A binder at this site faces a mixed chemical problem: a helical surface where hydrophobic side chains lie among charged ones, next to a loop that offers both aromatic rings and polar backbone. The site belongs to a hemerythrin-like domain-containing protein from Texcoconibacillus texcoconensis, and the binder is a nanobody. All structures and binding outcomes here are computer predictions, with nothing measured.

Target sequence: MMQEQPSCFSAFAEPPTTYCTALRQLLDEHPLLREQMEAFQRTSLDVKKDIEEGRDGKTNMVRLHEQLQSFVTDIDPHSEREEGVLFPMMANYIGREGGPIAVMEYEHDQAKRHLALFFEEVEQKSIAELPKEAILKLANYANVVYTTLTDHFAKEEQILFPMAEKMLTDEEKESLQQKIAEIV

Starting nanobody: EVQLVESGGGLVQPGGSLRLSCAASGRISDFSEMGWYRQAPGKGRELVAGILVSFDFTGYADSVKGRFTISRDNAKNTLYLQMNSLRPEDTAVYYCAFRQNRSVTTSGELYRYWGQGTLVTVSS

In silico complex, binder last:
Amino acid sequence: MMQEQPSCFSAFAEPPTTYCTALRQLLDEHPLLREQMEAFQRTSLDVKKDIEEGRDGKTNMVRLHEQLQSFVTDIDPHSEREEGVLFPMMANYIGREGGPIAVMEYEHDQAKRHLALFFEEVEQKSIAELPKEAILKLANYANVVYTTLTDHFAKEEQILFPMAEKMLTDEEKESLQQKIAEIV
Amino acid sequence: EVQLVESGGGLVQPGGSLRLSCAASGRISDFSEMGWYRQAPGKGRELVAGILVSFDFTGYADSVKGRFTISRDNAKNTLYLQMNSLRPEDTAVYYCAFRQNRSVTTSGELYRYWGQGTLVTVSS
């Protein structure tokens, strides 16, 4: 049994070498998502380069749009497993305001907002009709998603998931596993 | 590779104050965690106060809350521990420690660097 009053000091302990099934699943979802993030970040830079060199950037913007559509399909259930299950469980131990959970939730909101801005713009007009300024703005939204989520994943891998492994009880780990399995 | 040098320990009467410093040879903003630990005679080393750099978040052992304050100065590459209202049970060797996590391309090896320690004695 963990201590009666949970403490943020578990974050300073040595990280575990093994993880429960649920946390291992969340960790193992990162490599594919990271590959997708690297790909759309490269495409966003290609769009910026196109504009700098006098091209319109629209072929690469179509590719970027397709990459982000695929990414949302994969990142949304991952984010929901964290927001809907993991983060609330951890917040019972370390609080939801003014600490690690607040930072994690803010970063999810930032990524979601910039994805929403991207898709709203592209859905209102076809890419073929967008001016260069809009194309650059869209590429920048993708870059913000990239920087936010790569930093976010690093915090989870290095601090948050080790912390969760140390603080959650076996019963909570089983509940986490069951609940995240229902999110597809 | 990183050297840590503690200073500021000494003999103080109960109720007194000391400020510990930990000077680092590298950039302290490059570390994911910084902390002060102590080891009293015959006891294990325990965390006293720590900073999670990525979250800009601090934590304290219950025994020192309200009396000790951890802080850092990135420009001077220095970590501090302000110790007020000192008690005899605070007598210990105090160590600073910095932790840097692995790069993305390697396994999760933890790199923690320790200072040599500075003795704090609280005695009437």

Residues are numbered sequentially along each chain, not by an antibody scheme, and every change is in the nanobody.

What does Phe57→Tyr do in CDR2? Predicted binding is essentially unchanged, so the starting design remains the running best. Either ring rests against the target's Cys8, Gly99 and Pro100, and the added hydroxyl finds no new partner.

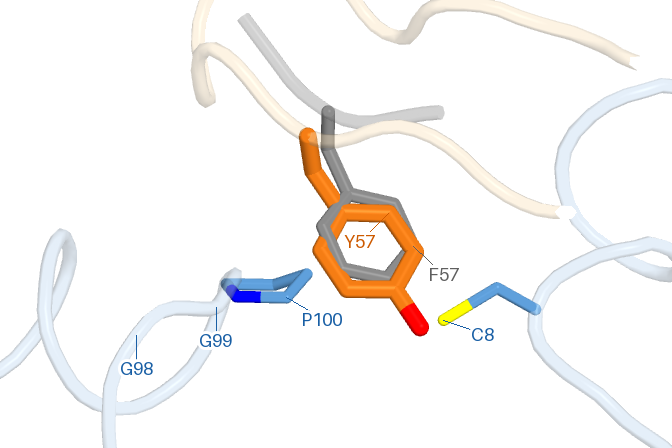
Phe57→Tyr, with the old side chain gray, the new one orange, and target residues Cys8, Gly98, Gly99 and Pro100 blue. In every panel, a dashed line is a polar contact in that particular model; the description keeps to bonds found in a majority of the models.

How does Leu110→Phe fare in CDR3? It scores level with the running best and is not kept. The ring meets the target's Pro15 as leucine does, while the binder's Phe57 loses touch with target Cys8.

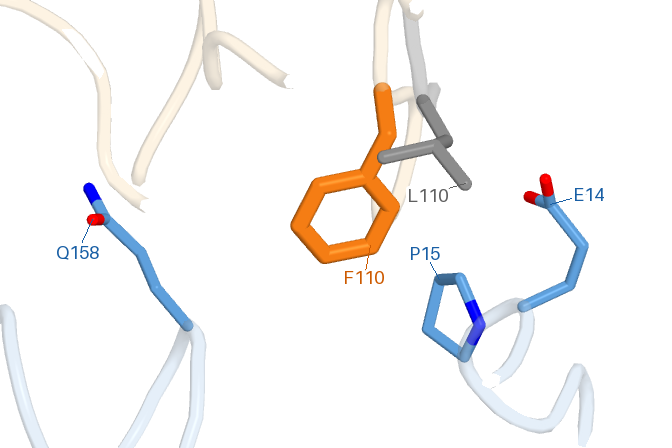
Leu110→Phe beside target Glu14, Pro15 and Gln158.

And a smaller side chain, Leu110→Val? Again predicted binding is about the same, and leucine stays. Valine still reaches the target's Pro15, although binder Asn101 leaves target Gln158. This position seems to tolerate hydrophobic groups of several sizes.

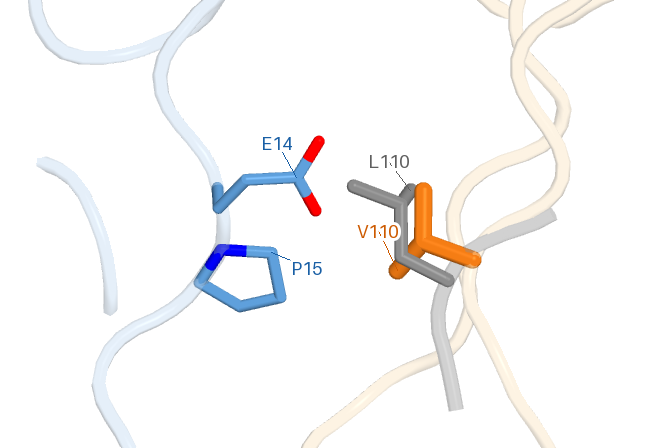
Leu110→Val beside target Glu14 and Pro15.

What follows from reversing a CDR1 charge with Glu33→Lys? Predicted binding is reduced. Glutamate lies against the target's Phe12, whereas the lysine design cannot be placed reliably. A long, positive side chain may suit this aromatic neighbor poorly.

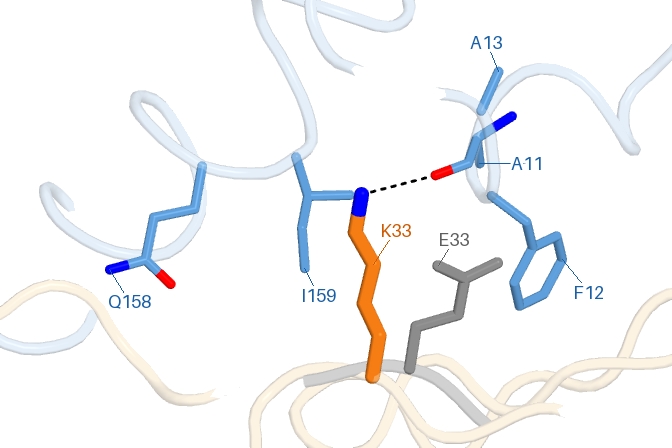
Glu33→Lys with target Ala11, Phe12, Gln158 and Ile159.

How does CDR2 respond to Leu52→Tyr? The design scores below the running best. Leucine touches the target's Ala11 and Phe12; with tyrosine, the binding geometry is uncertain. The larger, more polar ring may be hard to accommodate.

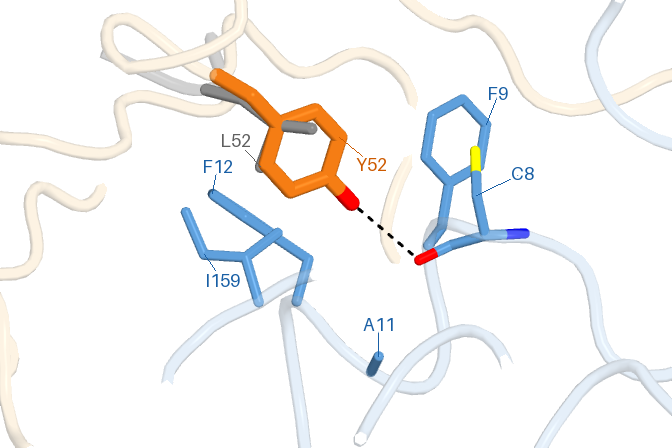
Leu52→Tyr among target Phe9, Ala11, Phe12 and Ile159.

What about Leu52→Phe/Phe55→Trp? The pair is predicted to impair binding and gives no dependable complex. Besides replacing the same leucine, it enlarges a ring that sits among the target's Pro100, Val103, Met104, Lys155 and Ile159. Crowding is plausible, but either change could be responsible.

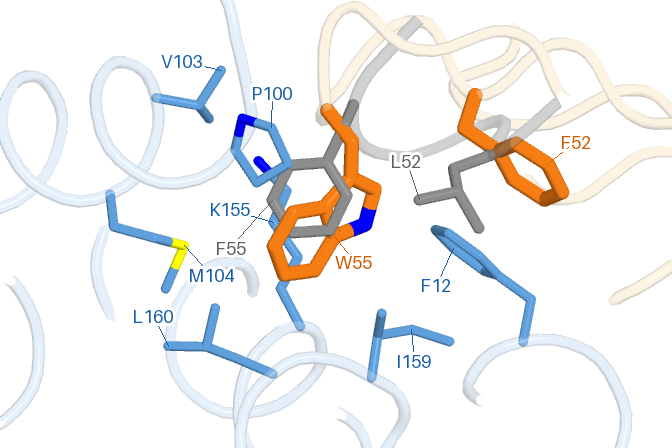
Leu52→Phe/Phe55→Trp with target Phe12, Pro100, Val103, Met104 and Ile159.

What happens with Glu33→Val? Predicted binding is greatly improved, and this becomes the running best. Valine keeps the contact with target Phe12 and adds target Ile159. The nanobody shifts, bringing its Phe31 against the target's Ala154, Lys155 and Gln158, while its Phe57 leaves target Cys8. A compact, uncharged side chain probably suits this hydrophobic spot better than glutamate or lysine, both costly to remove from water.

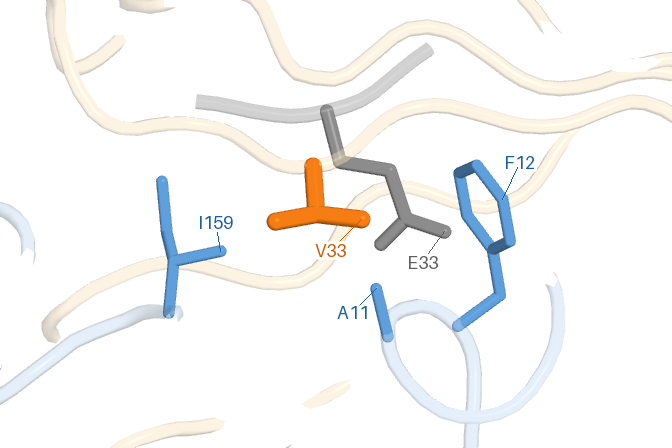
Glu33→Val with target Ala11, Phe12 and Ile159.

With Val33 in place, what does Arg99→Gly/Arg112→Lys do in CDR3? It scores far below the running best. Arg99 hydrogen-bonds to the target backbone at Ala11, Ala13 and Gln158; Arg112 does so at Phe12 and Ala13 and forms a salt bridge with target Glu14. The new design has no reliable placement. Glycine lacks a side chain and lysine offers fewer donors, so lost hydrogen bonds are a likely cause, though the two changes cannot be separated.

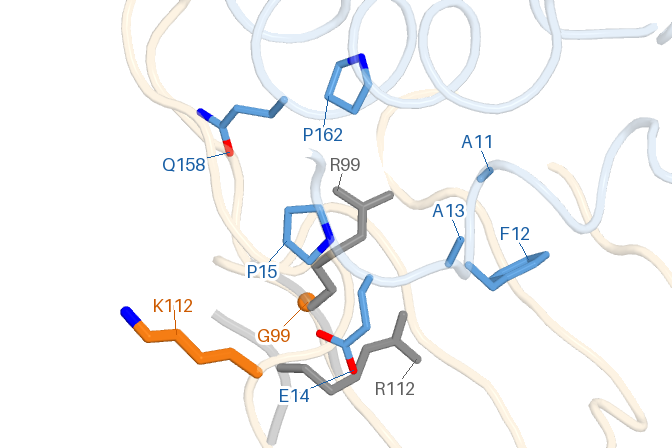
Arg99→Gly/Arg112→Lys laid onto the earlier design's pose, with target Ala11 through Pro15 and Gln158.

How does Leu52→Ile/Phe57→Leu compare? Predicted binding is reduced. Isoleucine retains the target's Phe12 and Ile159 but loses Ala11, and Leu57 trades target Gly99 and Pro100 for Cys8 and Phe12. Elsewhere, CDR3 both gains and loses hydrogen bonds. Removing the ring from beside proline may matter, as may the altered branching at position 52.

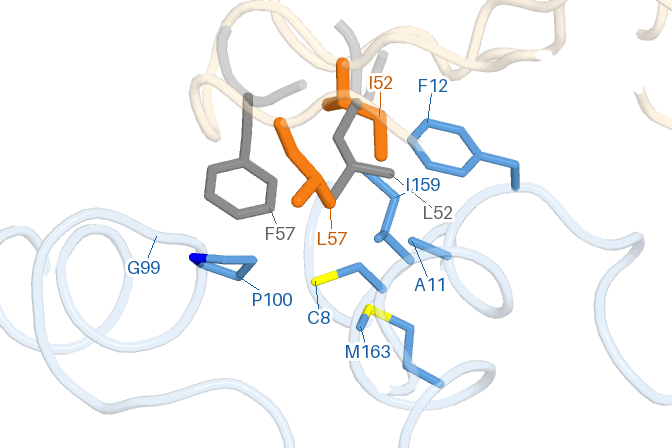
Leu52→Ile/Phe57→Leu with target Cys8, Phe12, Gly99, Pro100 and Ile159.

What comes of adding hydroxyls through Phe31→Tyr/Phe57→Tyr? The design scores above the running best, and both changes carry forward. In CDR1, Tyr31 preserves the contacts with target Ala154, Lys155 and Gln158 and adds a hydrogen bond to target Asp151. Tyr57 keeps phenylalanine's neighbors and made no difference alone earlier, so the new bond from Tyr31 is the likelier explanation.

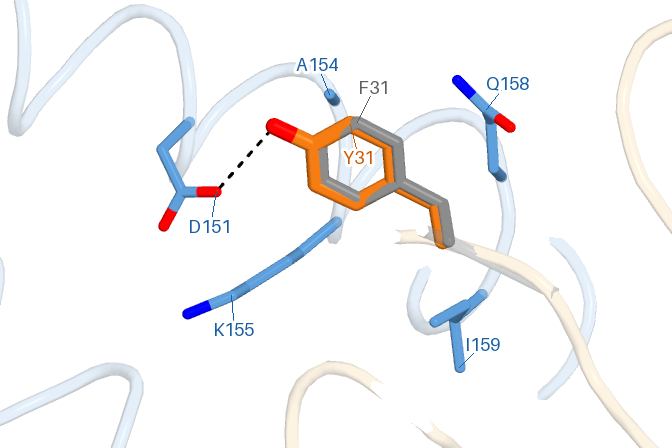
Phe31→Tyr beside target Asp151, Ala154, Lys155 and Gln158.

What do the acidic changes Tyr31→Asp/Ser54→Glu bring? They are predicted to impair binding severely. Asp31 hydrogen-bonds to the target's Gln158 but gives up the ring's packing and its bond to target Asp151. In CDR2, Glu54 turns serine's contact with target Lys155 into a salt bridge, yet also approaches the target's negative Glu107. Lost packing and repulsion may together outweigh the new ion pair.

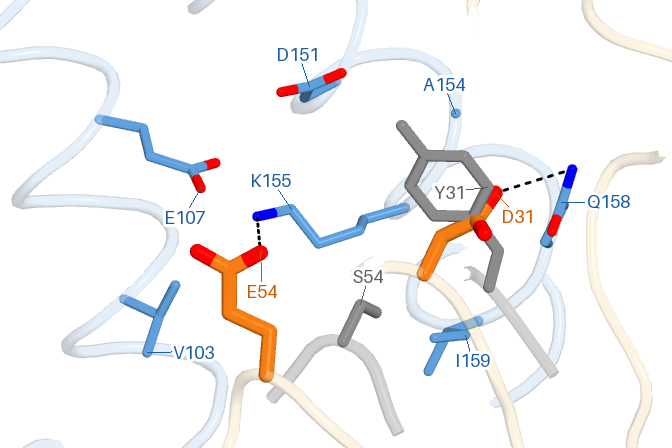
Tyr31→Asp/Ser54→Glu with target Glu107, Asp151, Lys155 and Gln158.

How does Gly59→Arg play out in CDR2? It scores far below the running best. Glycine only grazes the target's Cys8 and Phe9, while arginine lies against its Phe9 and Phe12. The nanobody moves, and its Tyr31 loses the bond to target Asp151 and contact with Ala154 and Lys155. Added bulk here seems to disturb another part of the interface.

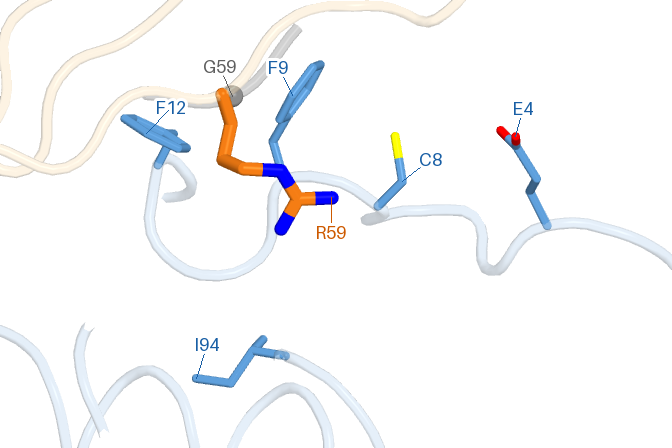
Gly59→Arg near target Cys8, Phe9, Phe12 and Ile94.

What is the effect of Val33→Tyr/Ser54→Arg? Predicted binding is sharply reduced, with no trustworthy arrangement of the chains. Tyrosine may overfill valine's place by the target's Phe12 and Ile159, and arginine may repel serine's neighbor, target Lys155. Neither effect is isolated.

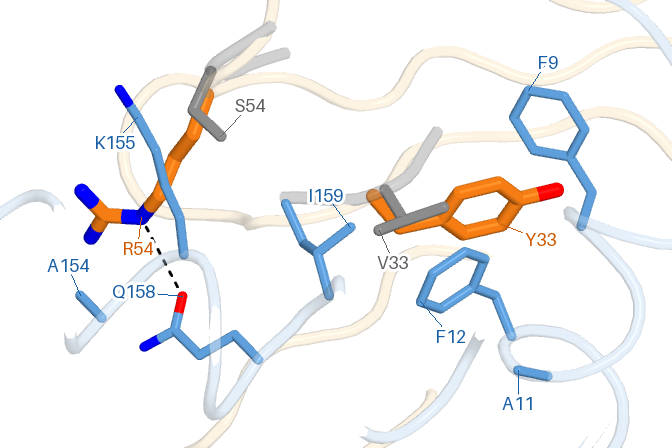
Val33→Tyr/Ser54→Arg with target Phe12, Lys155 and Ile159.

Where does Arg112→Thr lead? Predicted binding is improved, giving a new running best. Threonine forgoes the salt bridge to target Glu14 and the backbone bond to target Phe12, but keeps the backbone bond to target Ala13 and nestles against that residue. The binder's framework Tyr37 also reaches Ala13, and its Leu52 and Tyr57 gain target Phe9. The shorter side chain may let the target's loop settle more snugly.

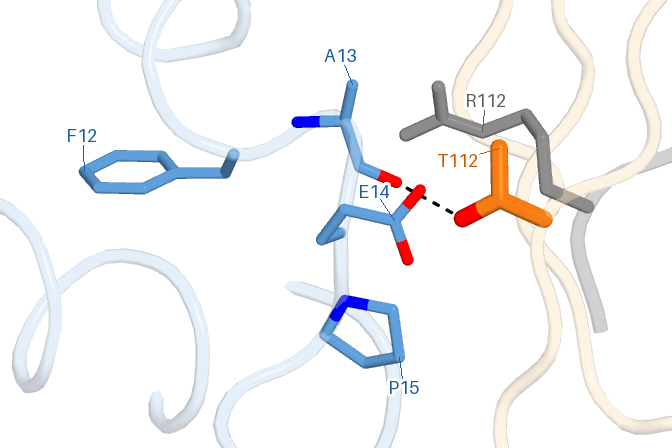
Arg112→Thr beside target Phe12, Ala13, Glu14 and Pro15.

What does Thr106→Phe do in CDR3? The design scores far below the running best. Threonine just brushes the target's Glu157, and phenylalanine finds no lasting partner. The binder repositions, taking its Tyr31 away from target Asp151 and Ala154. That loss may explain the result, though the contacts do not show why the binder moves.

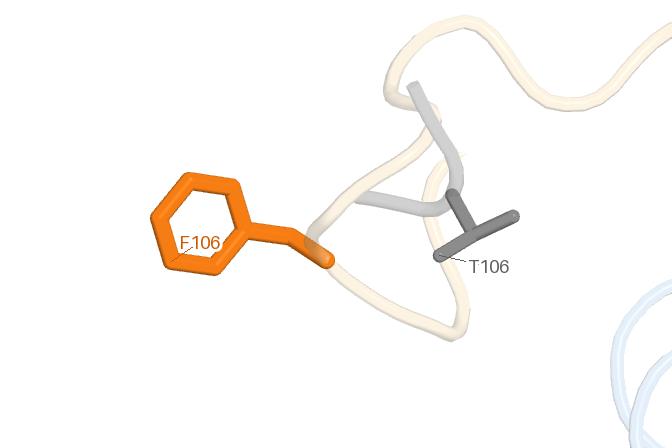
Thr106→Phe, with the old binder laid onto the new pose and no target residue near enough to draw.

And the combination Gly59→Ser/Thr106→Phe? Predicted binding is again greatly reduced. Ser59 touches the target's Phe9 and Phe12, and Phe106 now reaches its Pro31 and Arg34. Yet binder Tyr31 once more loses target Asp151 and Ala154, suggesting that the new contacts are a poor exchange.

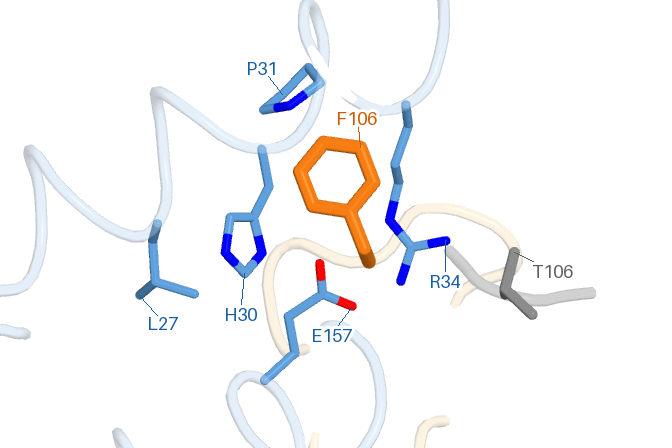
Thr106→Phe, with the old binder laid onto the new pose, near target Pro31, Arg34 and Glu157.

How does Leu52→Asn fare? It is predicted to impair binding strongly. Leucine by now sits among the target's Phe9, Ile159 and Met163, whereas the asparagine design cannot be positioned with confidence. An amide of similar size probably matches these nonpolar neighbors poorly.

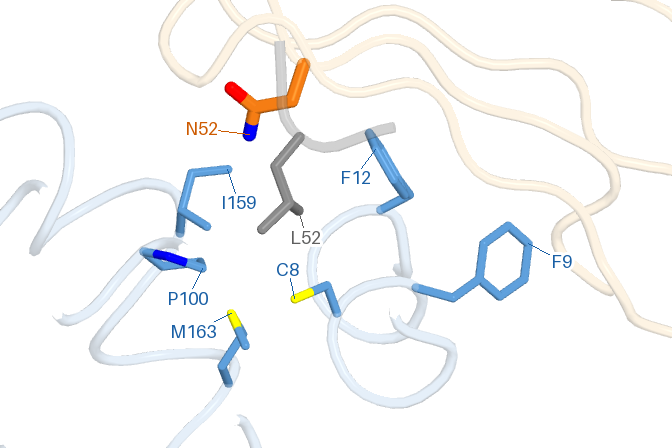
Leu52→Asn among target Phe9, Phe12, Ile159 and Met163.

What happens on reverting with Tyr57→Phe? Predicted binding is effectively unchanged, and the running best keeps tyrosine. Both rings contact the target's Phe9, Gly99 and Pro100, supporting the inference that Tyr31 supplies the gain in the earlier tyrosine pair.

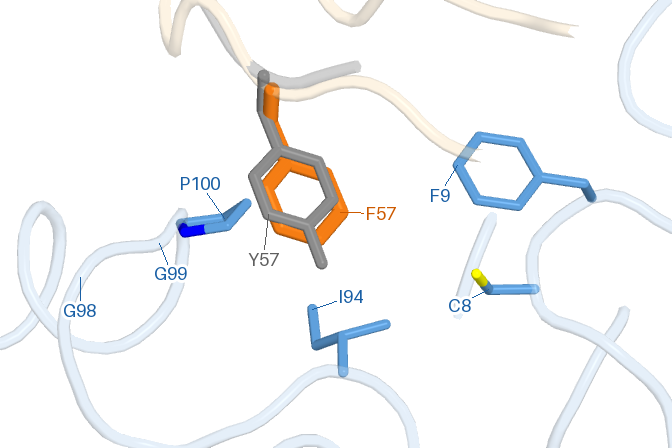
Tyr57→Phe beside target Phe9, Gly99 and Pro100.

The best design overall carries Phe31→Tyr/Glu33→Val/Phe57→Tyr/Arg112→Thr. It scores far above the start, and its interface is predicted with confidence.

Final nanobody: EVQLVESGGGLVQPGGSLRLSCAASGRISDYSVMGWYRQAPGKGRELVAGILVSFDYTGYADSVKGRFTISRDNAKNTLYLQMNSLRPEDTAVYYCAFRQNRSVTTSGELYTYWGQGTLVTVSS

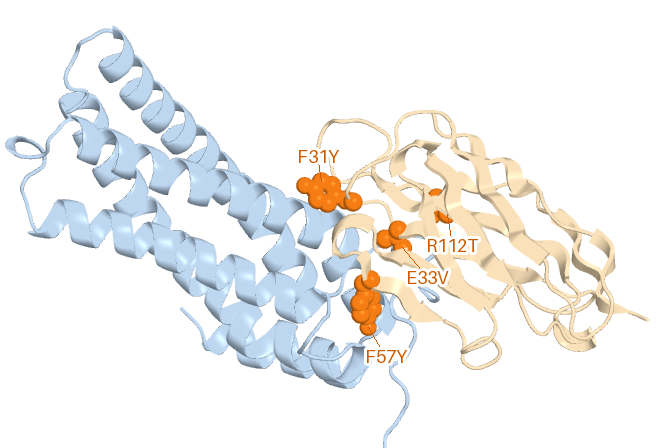
The final complex, with the target pale blue, the binder pale orange, and side chains that differ from the start as orange spheres.

For this target, the predictions favor a hydrophobic center of well-matched sizes: a compact valine at binder position 33 against target Ile159, leucine at 52 among target Phe9, Ile159 and Met163, and Phe55 retained on the target's helical patch around Val103 and Met104. Around this center, they favor tyrosine at 31, bonded to target Asp151, and threonine at 112, bonded to the backbone of target Ala13. Binder Arg99 also bonds to the target backbone and seems worth keeping, though it is never changed alone. Binder position 57 accepts phenylalanine or tyrosine, and 110 accepts leucine, valine or phenylalanine.

The predictions disfavor charge at binder position 33, polar or aromatic replacements at 52, and bulky ones at 59 or 106. Charge at 54 is suspect, but only from paired changes. Several designs gain contacts yet score far lower while losing the bond between binder Tyr31 and target Asp151, so each new contact should be weighed against what it displaces.